Mutating a minibinder against a RelE/ParE family toxin

The target is a bacterial type II toxin-antitoxin system RelE/ParE family toxin: MRTHKLKILTSAQRELEEIALVHLGLVGPDSARNITDKSLESLERLKTFPLSGSIPRDRVIREAGYRYVISGKYIGVYRLIGNTVFVYHIVHGATDYPRLLKDLENTPE

The starting binder is: MKSKKEQKAEVLMSLARKFFVIDDDGKILKPNPNGLQLYDENGNPLTKEEIKAIAERYLKRLEQ

A model of the two together, with the target as the first chain:
Amino acid sequence: MRTHKLKILTSAQRELEEIALVHLGLVGPDSARNITDKSLESLERLKTFPLSGSIPRDRVIREAGYRYVISGKYIGVYRLIGNTVFVYHIVHGATDYPRLLKDLENTPE
Amino acid sequence: MKSKKEQKAEVLMSLARKFFVIDDDGKILKPNPNGLQLYDENGNPLTKEEIKAIAERYLKRLEQ
């Protein structure tokens, strides 16, 4: 079975930290650890099944190859490039993540 | 009984260990060779300066 590399961007790691702290404050430490573990587990499955994520409705980001996986109320937004899954964001499912991705692609270097 | 600060530290350290080797005080020592790998916004490996910046940010959060 072919496996893929998983590369998590610092933007997604930072977002996951914030999600953990929100759950710590609202529910407790077990909730915080559970949501982060579940989110990372859903991303790890992409190493084997990189095309299993949902296809976005936004045409621009869909055509750019972005997909997302769902973990509870949160999504991990990723793209398969070559043999590597790049995880760009981990955000609440209601977040306007297409705007975040378009801003990233248009950011001056 | 653990305080809010101690609970926060445990949560942050548990998450940080997914990416880094950390000591008992929460200091980031090196990337975790068996863990999840982090990359910058352009998909490049982190520089030593970027890892140091992450380590400094993490320690500040542990103090808050």

All structures and binding effects described here are computed predictions, not experimental measurements.

Problem: The first step makes the binder mutations p.Gln7Glu and p.Lys18Arg. Gln7 touches target Pro29, while Lys18 pairs with target Asp37 and touches Leu40. How should this variant rank against the parent sequence, meaning the best design so far?

Solution: Level with it in predicted binding, so the parent sequence stays. Both positions keep their contacts, and Arg18 adds a salt bridge to target Glu44. Exposed salt bridges often contribute little, which may apply here.

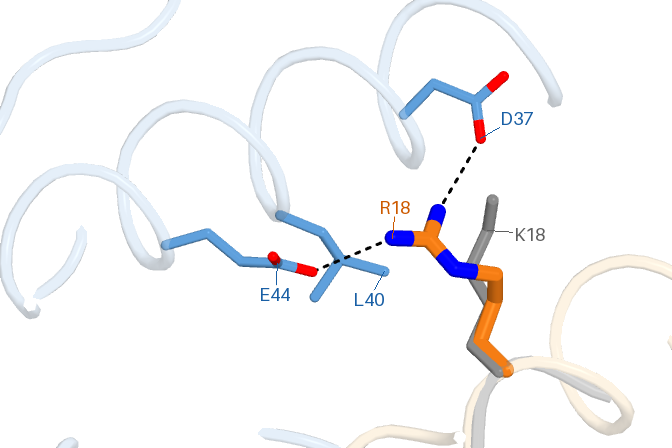
Binder p.Lys18Arg, old side chain gray and new orange, with target Asp37, Leu40 and Glu44 in blue. Here and below, any dashes link polar atoms that lie close in one sampled model; some don't hold up in repeat predictions, and the text doesn't count them.

Problem: Binder loop residue Tyr39 touches target Lys7 and forms backbone hydrogen bonds with Ile8 and Thr10. Binder Asp40 grazes target Leu9 and Thr10. Would p.Tyr39Lys with p.Asp40Gly make the binder better?

Solution: Probably not; it looks far worse. No reliable complex is predicted. Glycine may loosen a backbone that must align with the target's strand.

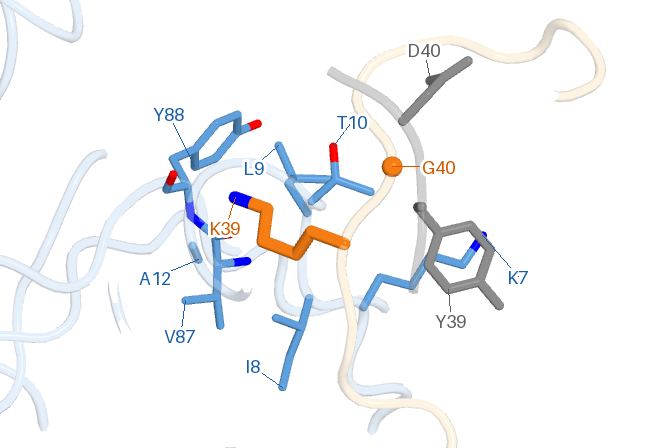
Binder p.Tyr39Lys and p.Asp40Gly, overlaid on the earlier pose, near target Lys7 through Thr10.

Problem: In the binder's first helix, Glu10 grazes target Arg33, and Phe19 rests against target Ile8 and Gln13. What do p.Glu10Arg and p.Phe19His do to the strength of the complex?

Solution: They greatly weaken it in the prediction, leaving the binder's placement uncertain. Polar histidine may cover target Ile8 poorly, though the charge reversal could also matter.

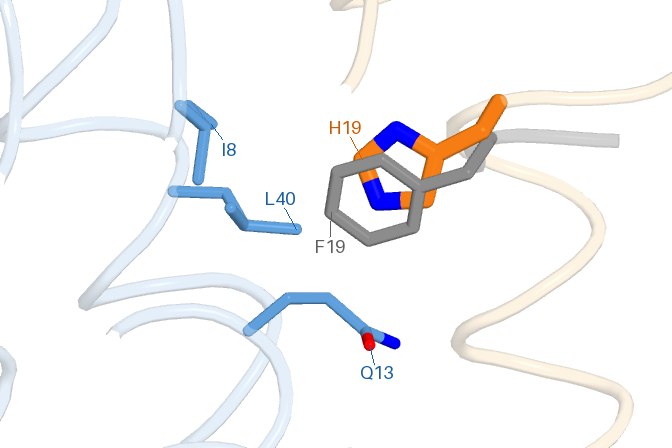
Binder p.Phe19His with target Ile8, Gln13 and Leu40.

Problem: Arg57, in the binder's second helix, hydrogen-bonds to target Gln13, pairs with Glu17 and lies against the like-charged Arg14. Does p.Arg57Leu, with p.Glu10Pro near target Arg33, weaken binding?

Solution: Yes, predicted binding falls sharply. Leu57 has no lasting target contact, while Pro10 still grazes target Arg33. Proline may disrupt the first helix, so the loss cannot be pinned on Leu57.

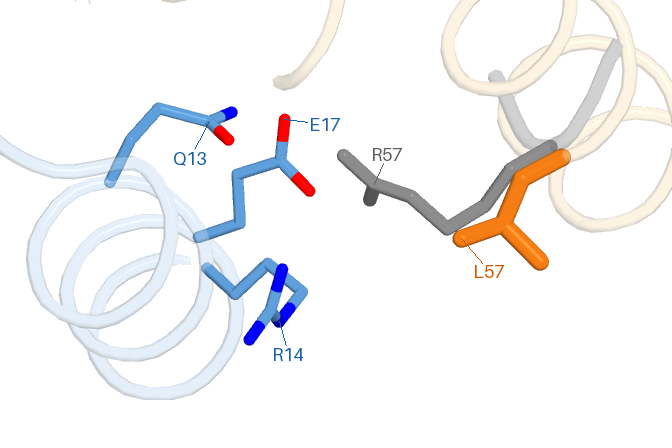
Binder p.Arg57Leu with target Gln13, Arg14 and Glu17.

Problem: Binder Ser14 touches target Arg33, Phe19 covers target Ile8, and Arg57 pairs with target Glu17. Would ordering p.Ser14Glu, p.Phe19Trp and p.Arg57Tyr together give me a better binder?

Solution: No, a far worse one is predicted. Glu14 pairs with target Arg33, Trp19 also reaches target Leu16 and Leu40, and Tyr57 hydrogen-bonds to target Glu17. Binder Leu15 loses target Leu16, however, hinting that the tryptophan crowds its neighbor.

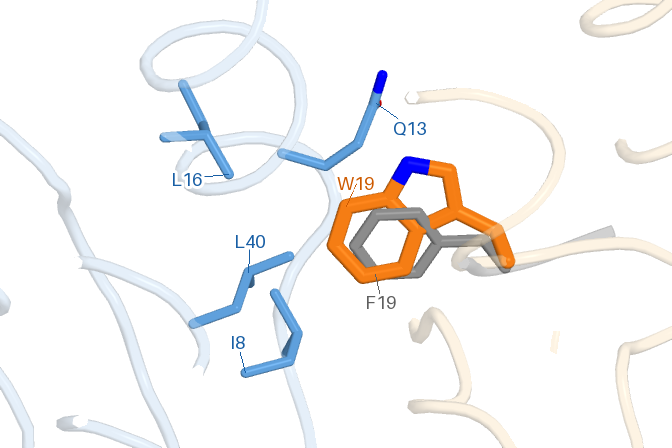
Binder p.Phe19Trp with target Ile8, Gln13, Leu16 and Leu40.

Problem: In the binder's first helix, Gln7 touches target Pro29 and Leu12 touches target Leu21. How should p.Gln7Tyr with p.Leu12Tyr rank against the parent sequence?

Solution: Below it, by prediction. Both contacts persist and Tyr12 reaches target Glu17, but binder Arg61 loses its salt bridge to that glutamate. The larger ring may displace it.

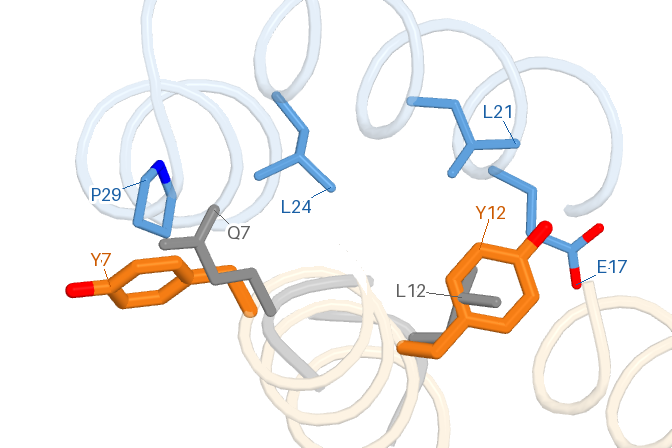
Binder p.Leu12Tyr and p.Gln7Tyr with target Glu17, Leu21, Leu24 and Pro29.

Problem: Binder Glu10 lies near target Arg33, Phe19 covers target Ile8, and Tyr39 follows the target's strand. Would p.Glu10Lys, p.Phe19Ala and p.Tyr39Thr improve the binder?

Solution: Probably not; it looks much worse, with no dependable bound structure. Alanine may leave a hollow where the phenyl ring sat, although no mutation is tested alone.

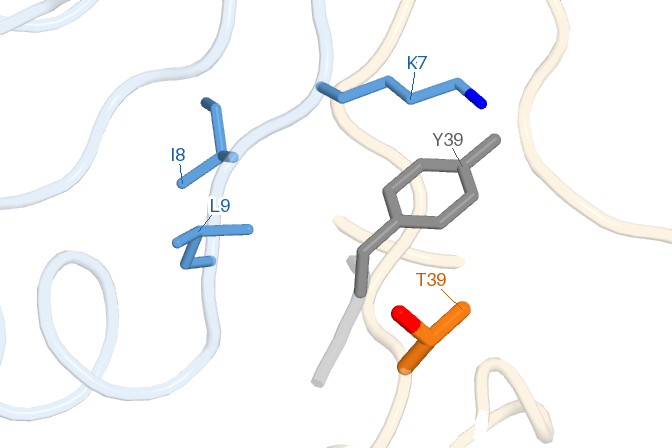
Binder p.Tyr39Thr, overlaid on the earlier pose, near target Lys7, Ile8 and Leu9.

Problem: Binder Ile22 and Asn32 lack steady target contacts, while loop residue Leu36 touches target Ile8, Leu40 and Glu44. What do p.Ile22Val, p.Asn32Asp and p.Leu36Pro do to the complex's strength?

Solution: Nothing notable is predicted, and they are not kept. Val22 and Asp32 stay off the target, and Pro36 retains only target Ile8, suggesting that leucine's other contacts add little.

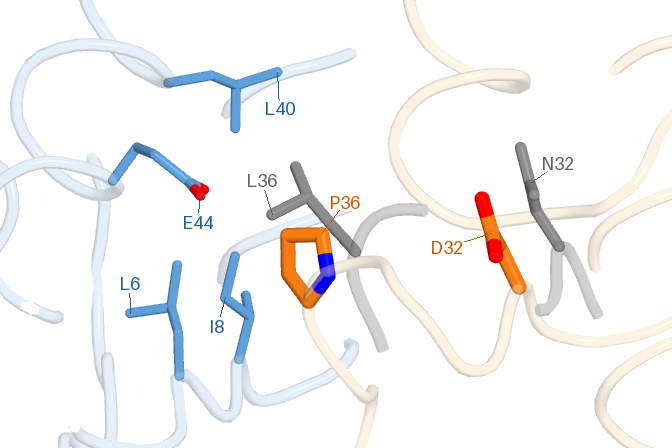
Binder p.Leu36Pro and p.Asn32Asp with target Leu6, Ile8, Leu40 and Glu44.

Problem: Binder Lys8 touches target Leu21 and Leu24, Val11 touches target Leu24, Pro29 and Ala32, and Arg57 pairs with target Glu17. Do p.Lys8Phe, p.Val11Arg and p.Arg57Glu weaken binding?

Solution: Yes, severely in the prediction, and no trustworthy placement emerges. Plausibly, Arg11 pushes a charge into a hydrophobic patch while Glu57 repels target Glu17.

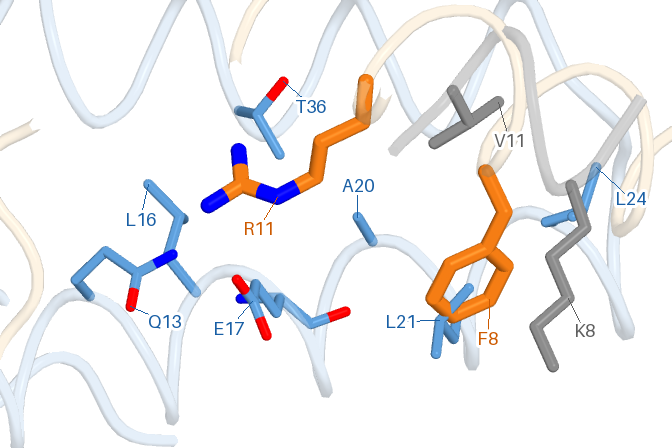
Binder p.Lys8Phe and p.Val11Arg, overlaid on the earlier pose, near target Ala20, Leu21 and Leu24.

Problem: Binder Glu10, Phe19 and Tyr39 lie by target Arg33, Ile8 and Lys7, respectively. Would ordering p.Glu10Arg, p.Phe19Tyr and p.Tyr39Glu give me a better binder?

Solution: No, a much worse one is expected. The complex is too uncertain to read contacts from, but burying tyrosine's hydroxyl near target Ile8 could be one cost.

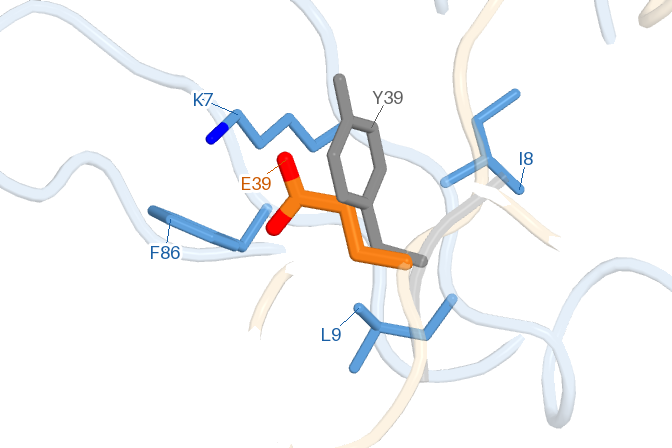
Binder p.Tyr39Glu, overlaid on the earlier pose, near target Lys7, Ile8, Leu9 and Phe86.

Problem: In the binder's loop, Leu36 and Leu38 both touch target Ile8, and Gly43 skims target Lys7, Leu9 and Phe86. Where should p.Leu36Ile, p.Leu38Asn and p.Gly43Ile together rank?

Solution: Far below the parent sequence, with no convincing complex predicted. Asparagine removes hydrophobic surface, and isoleucine may not fit where glycine did.

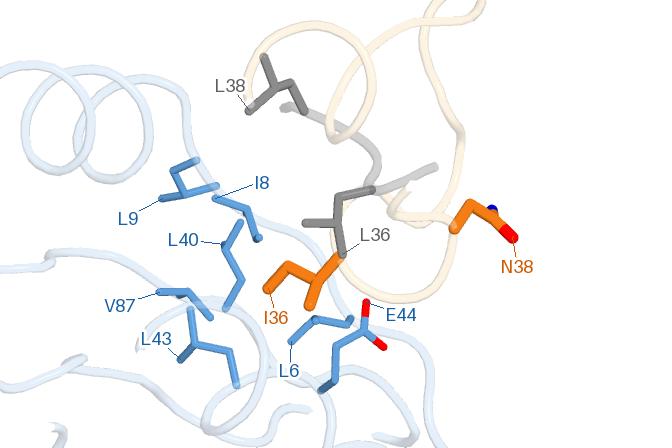
Binder p.Leu36Ile and p.Leu38Asn, overlaid on the earlier pose, near target Leu6, Ile8 and Leu40.

Problem: Leu15, in the binder's first helix, touches target Leu16 and Glu17, while binder Asp40 skims the target's strand. Would p.Leu15Trp with p.Asp40Ala make the binder better?

Solution: Probably, yes, and both mutations enter the parent sequence. Trp15 lies against target Gln13, Leu16, Glu17, Thr36 and Leu40 and hydrogen-bonds to the Gln13 backbone. Ala40 remains peripheral, while binder Glu41 gains a salt bridge to target Arg14. The indole plausibly fills space between the target's helices, though its effect is not isolated.

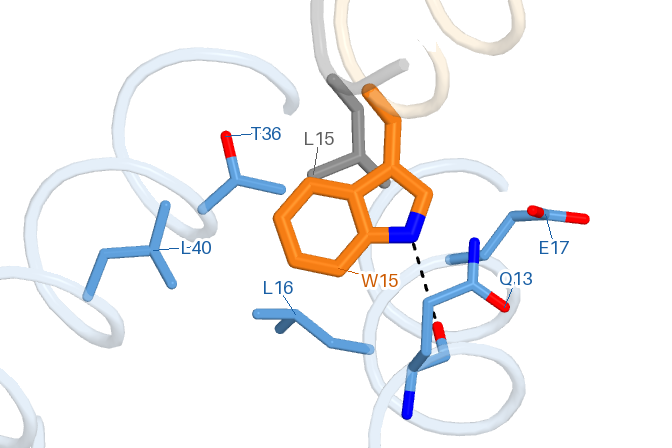
Binder p.Leu15Trp with target Gln13, Leu16, Glu17, Thr36 and Leu40.

Problem: Binder Met13 has no lasting target contact, and Leu36 now touches only target Leu40. What do p.Met13Leu and p.Leu36Tyr do to the strength of the complex?

Solution: They are predicted to strengthen it, and both are carried forward. Leu13 stays off the target, while Tyr36 spans target Leu6, Ile8 and Leu40. The ring probably covers this hydrophobic patch more fully.

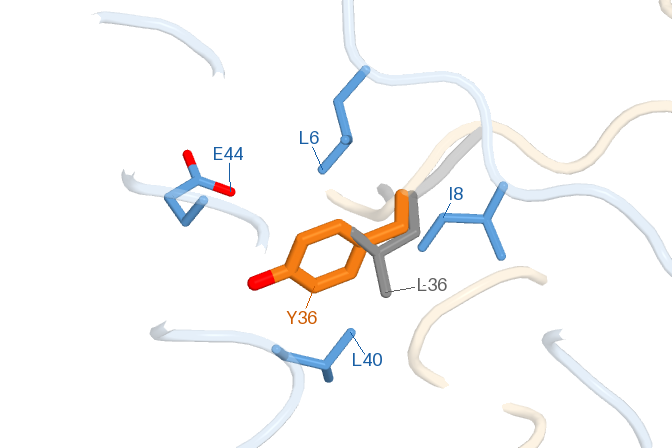
Binder p.Leu36Tyr with target Leu6, Ile8, Leu40 and Glu44.

Problem: Binder Phe19 and Leu38 share target Ile8 and Gln13, Leu38 also touches target Thr10, and Arg57 pairs with target Glu17. Do p.Phe19Trp, p.Leu38Phe and p.Arg57Leu weaken binding?

Solution: Yes, computed binding drops greatly. Trp19 keeps its partners, Phe38 retains only target Gln13, Leu57 disengages, and binder Trp15 loses its hydrogen bond. Two enlarged side chains may overfill the interface's center.

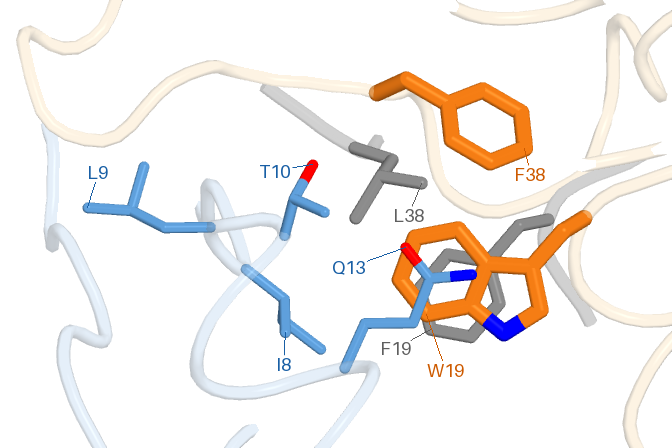
Binder p.Leu38Phe and p.Phe19Trp with target Ile8, Leu9, Thr10 and Gln13.

Problem: Binder Lys18 and Glu41 pair with target Asp37 and Arg14, respectively, and binder Leu38 touches target Ile8, Thr10 and Gln13. Would ordering p.Lys18Ile, p.Leu38Ser and p.Glu41His give me a better binder?

Solution: No, a far worse one is predicted. Ile18 keeps target Leu40, His41 moves to target Tyr88 and Leu104, and Ser38 hydrogen-bonds to target Gln13 but loses Ile8. Losing both salt bridges and hydrophobic cover probably outweighs the gains.

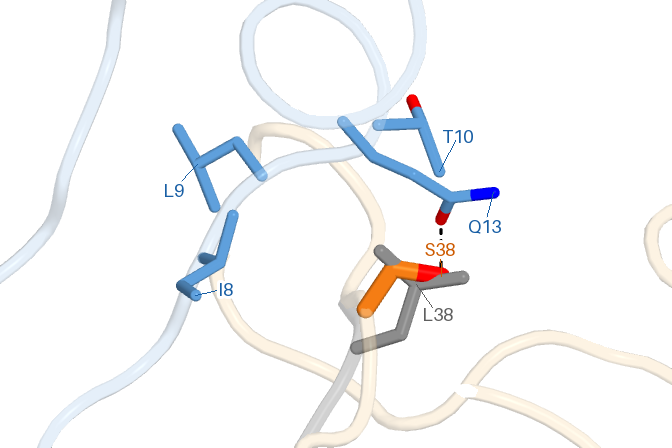
Binder p.Leu38Ser with target Ile8, Leu9, Thr10 and Gln13.

Problem: Binder Tyr36 covers target Leu6, Ile8 and Leu40, and binder Ala40 grazes target Leu9 and Thr10. How should the double reversion p.Tyr36Leu and p.Ala40Asp rank?

Solution: Below the parent sequence in predicted binding. Leu36 reaches only target Leu40, and Asp40 just brushes target Leu9. This fits a contribution from the tyrosine ring.

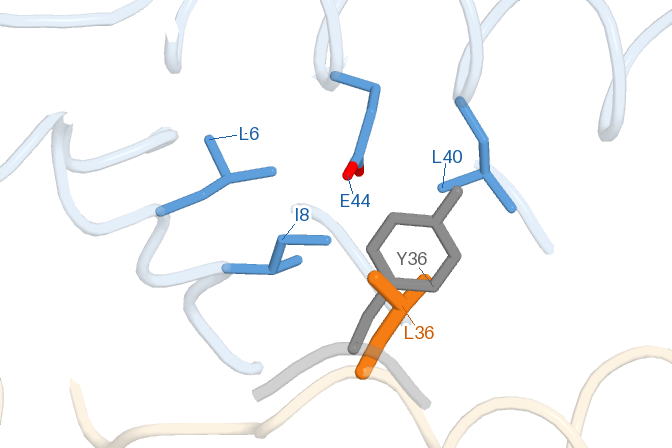
Binder p.Tyr36Leu with target Leu6, Ile8, Leu40 and Glu44.

Problem: Arg61, in the binder's second helix, forms salt bridges with target Glu17 and Glu18. Would p.Arg61Leu, with p.Ala40Asp beside target Leu9, make the binder better?

Solution: Probably not; it looks unchanged, so the parent sequence stays. Leu61 only skims target Glu17 and Asp40 remains peripheral. The lost salt bridges seem dispensable, and the previous step's loss more likely comes from position 36.

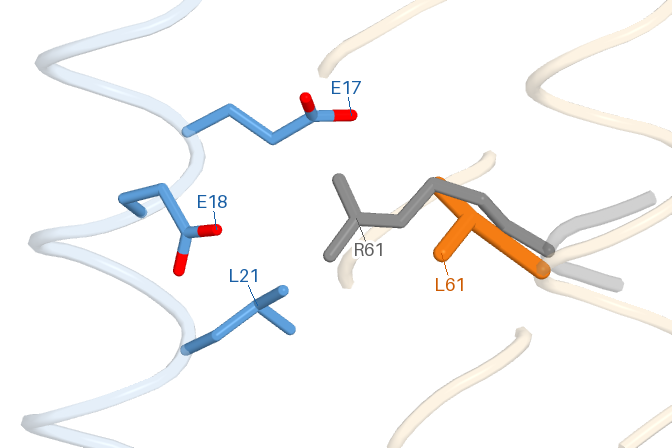
Binder p.Arg61Leu with target Glu17, Glu18 and Leu21.

Problem: Binder Tyr39 follows the target's strand, while Arg57 and Tyr58 both engage target Gln13 and Glu17. What do p.Tyr39Gln, p.Arg57Leu and p.Tyr58His do to the complex's strength?

Solution: Nothing notable, by prediction, and none is kept. Gln39 preserves the backbone hydrogen bonds and the contact with target Lys7, while Leu57 and His58 disengage. Earlier losses involving p.Arg57Leu may therefore owe more to the accompanying mutations.

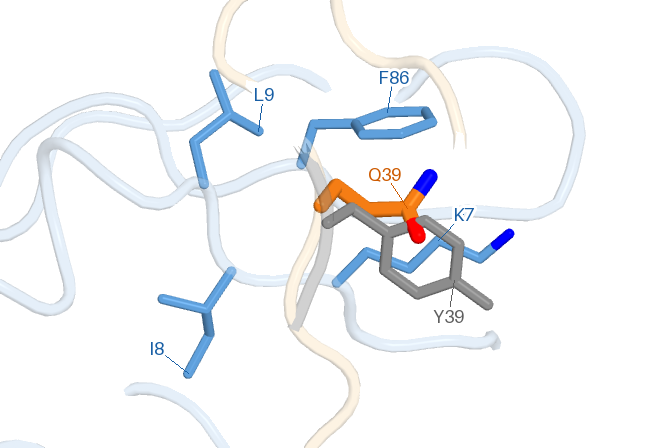
Binder p.Tyr39Gln with target Lys7, Ile8, Leu9 and Phe86.

Problem: Binder Pro31, in a strand, and Leu59 and Glu63, in the second helix, make no persistent target contact. Do p.Pro31Leu, p.Leu59Ala and p.Glu63Lys weaken binding?

Solution: No, they are predicted to strengthen it, and all are kept. The new residues also stay off the target. Binder Gln37 gains target Lys7, Leu38 loses target Ile8, and Arg57 loses its hydrogen bond to target Gln13. These contacts do not explain the gain.

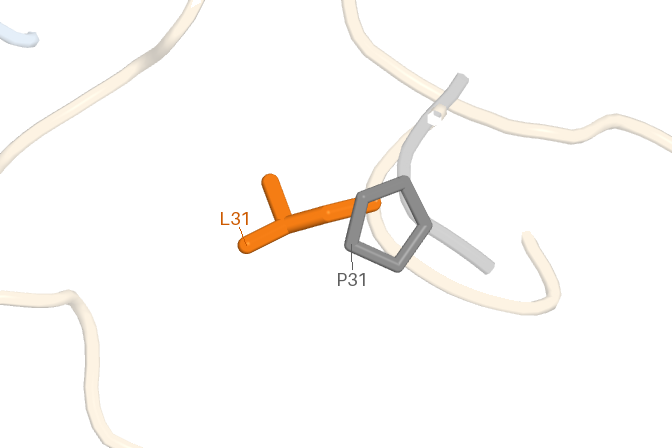
Binder p.Pro31Leu, with no target residue near enough to draw.

The best design carries p.Met13Leu, p.Leu15Trp, p.Pro31Leu, p.Leu36Tyr, p.Asp40Ala, p.Leu59Ala and p.Glu63Lys. It has a confidently modelled interface and is predicted to bind far better than the start: MKSKKEQKAEVLLSWARKFFVIDDDGKILKLNPNGYQLYAENGNPLTKEEIKAIAERYAKRLKQ

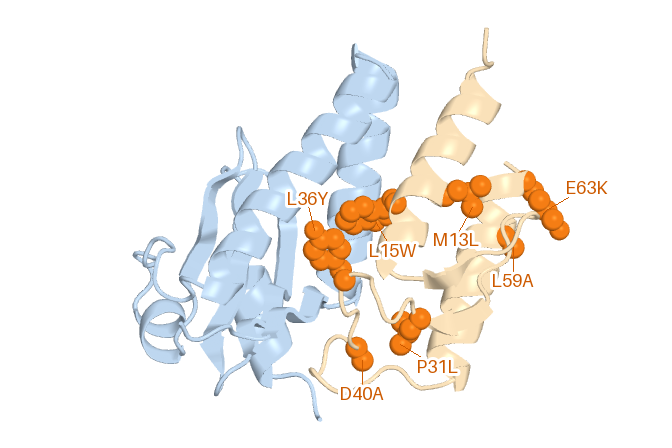
The final complex, target pale blue and binder pale orange, with side chains that differ from the start as orange spheres.

The predictions favor a binder with tryptophan at 15, between the target's helices, and tyrosine at 36, over target Leu6, Ile8 and Leu40. They favor keeping binder Phe19 and Leu38, since variants with larger, smaller or more polar residues there all fare badly. The backbone of binder residues 37 and 39 should stay paired with the target's strand, with tyrosine or glutamine at 39. Compact hydrophobic residues at binder 11 and 12 suit the patch around target Leu21, and a positive residue at binder 18 suits target Asp37, whereas the second helix's polar contacts appear more negotiable.

Because every step combines mutations, these preferences are inferences. On the same basis, the predictions argue against proline within the binder's first helix, charge at 11, glycine at 40 and extra bulk at 19 or 38.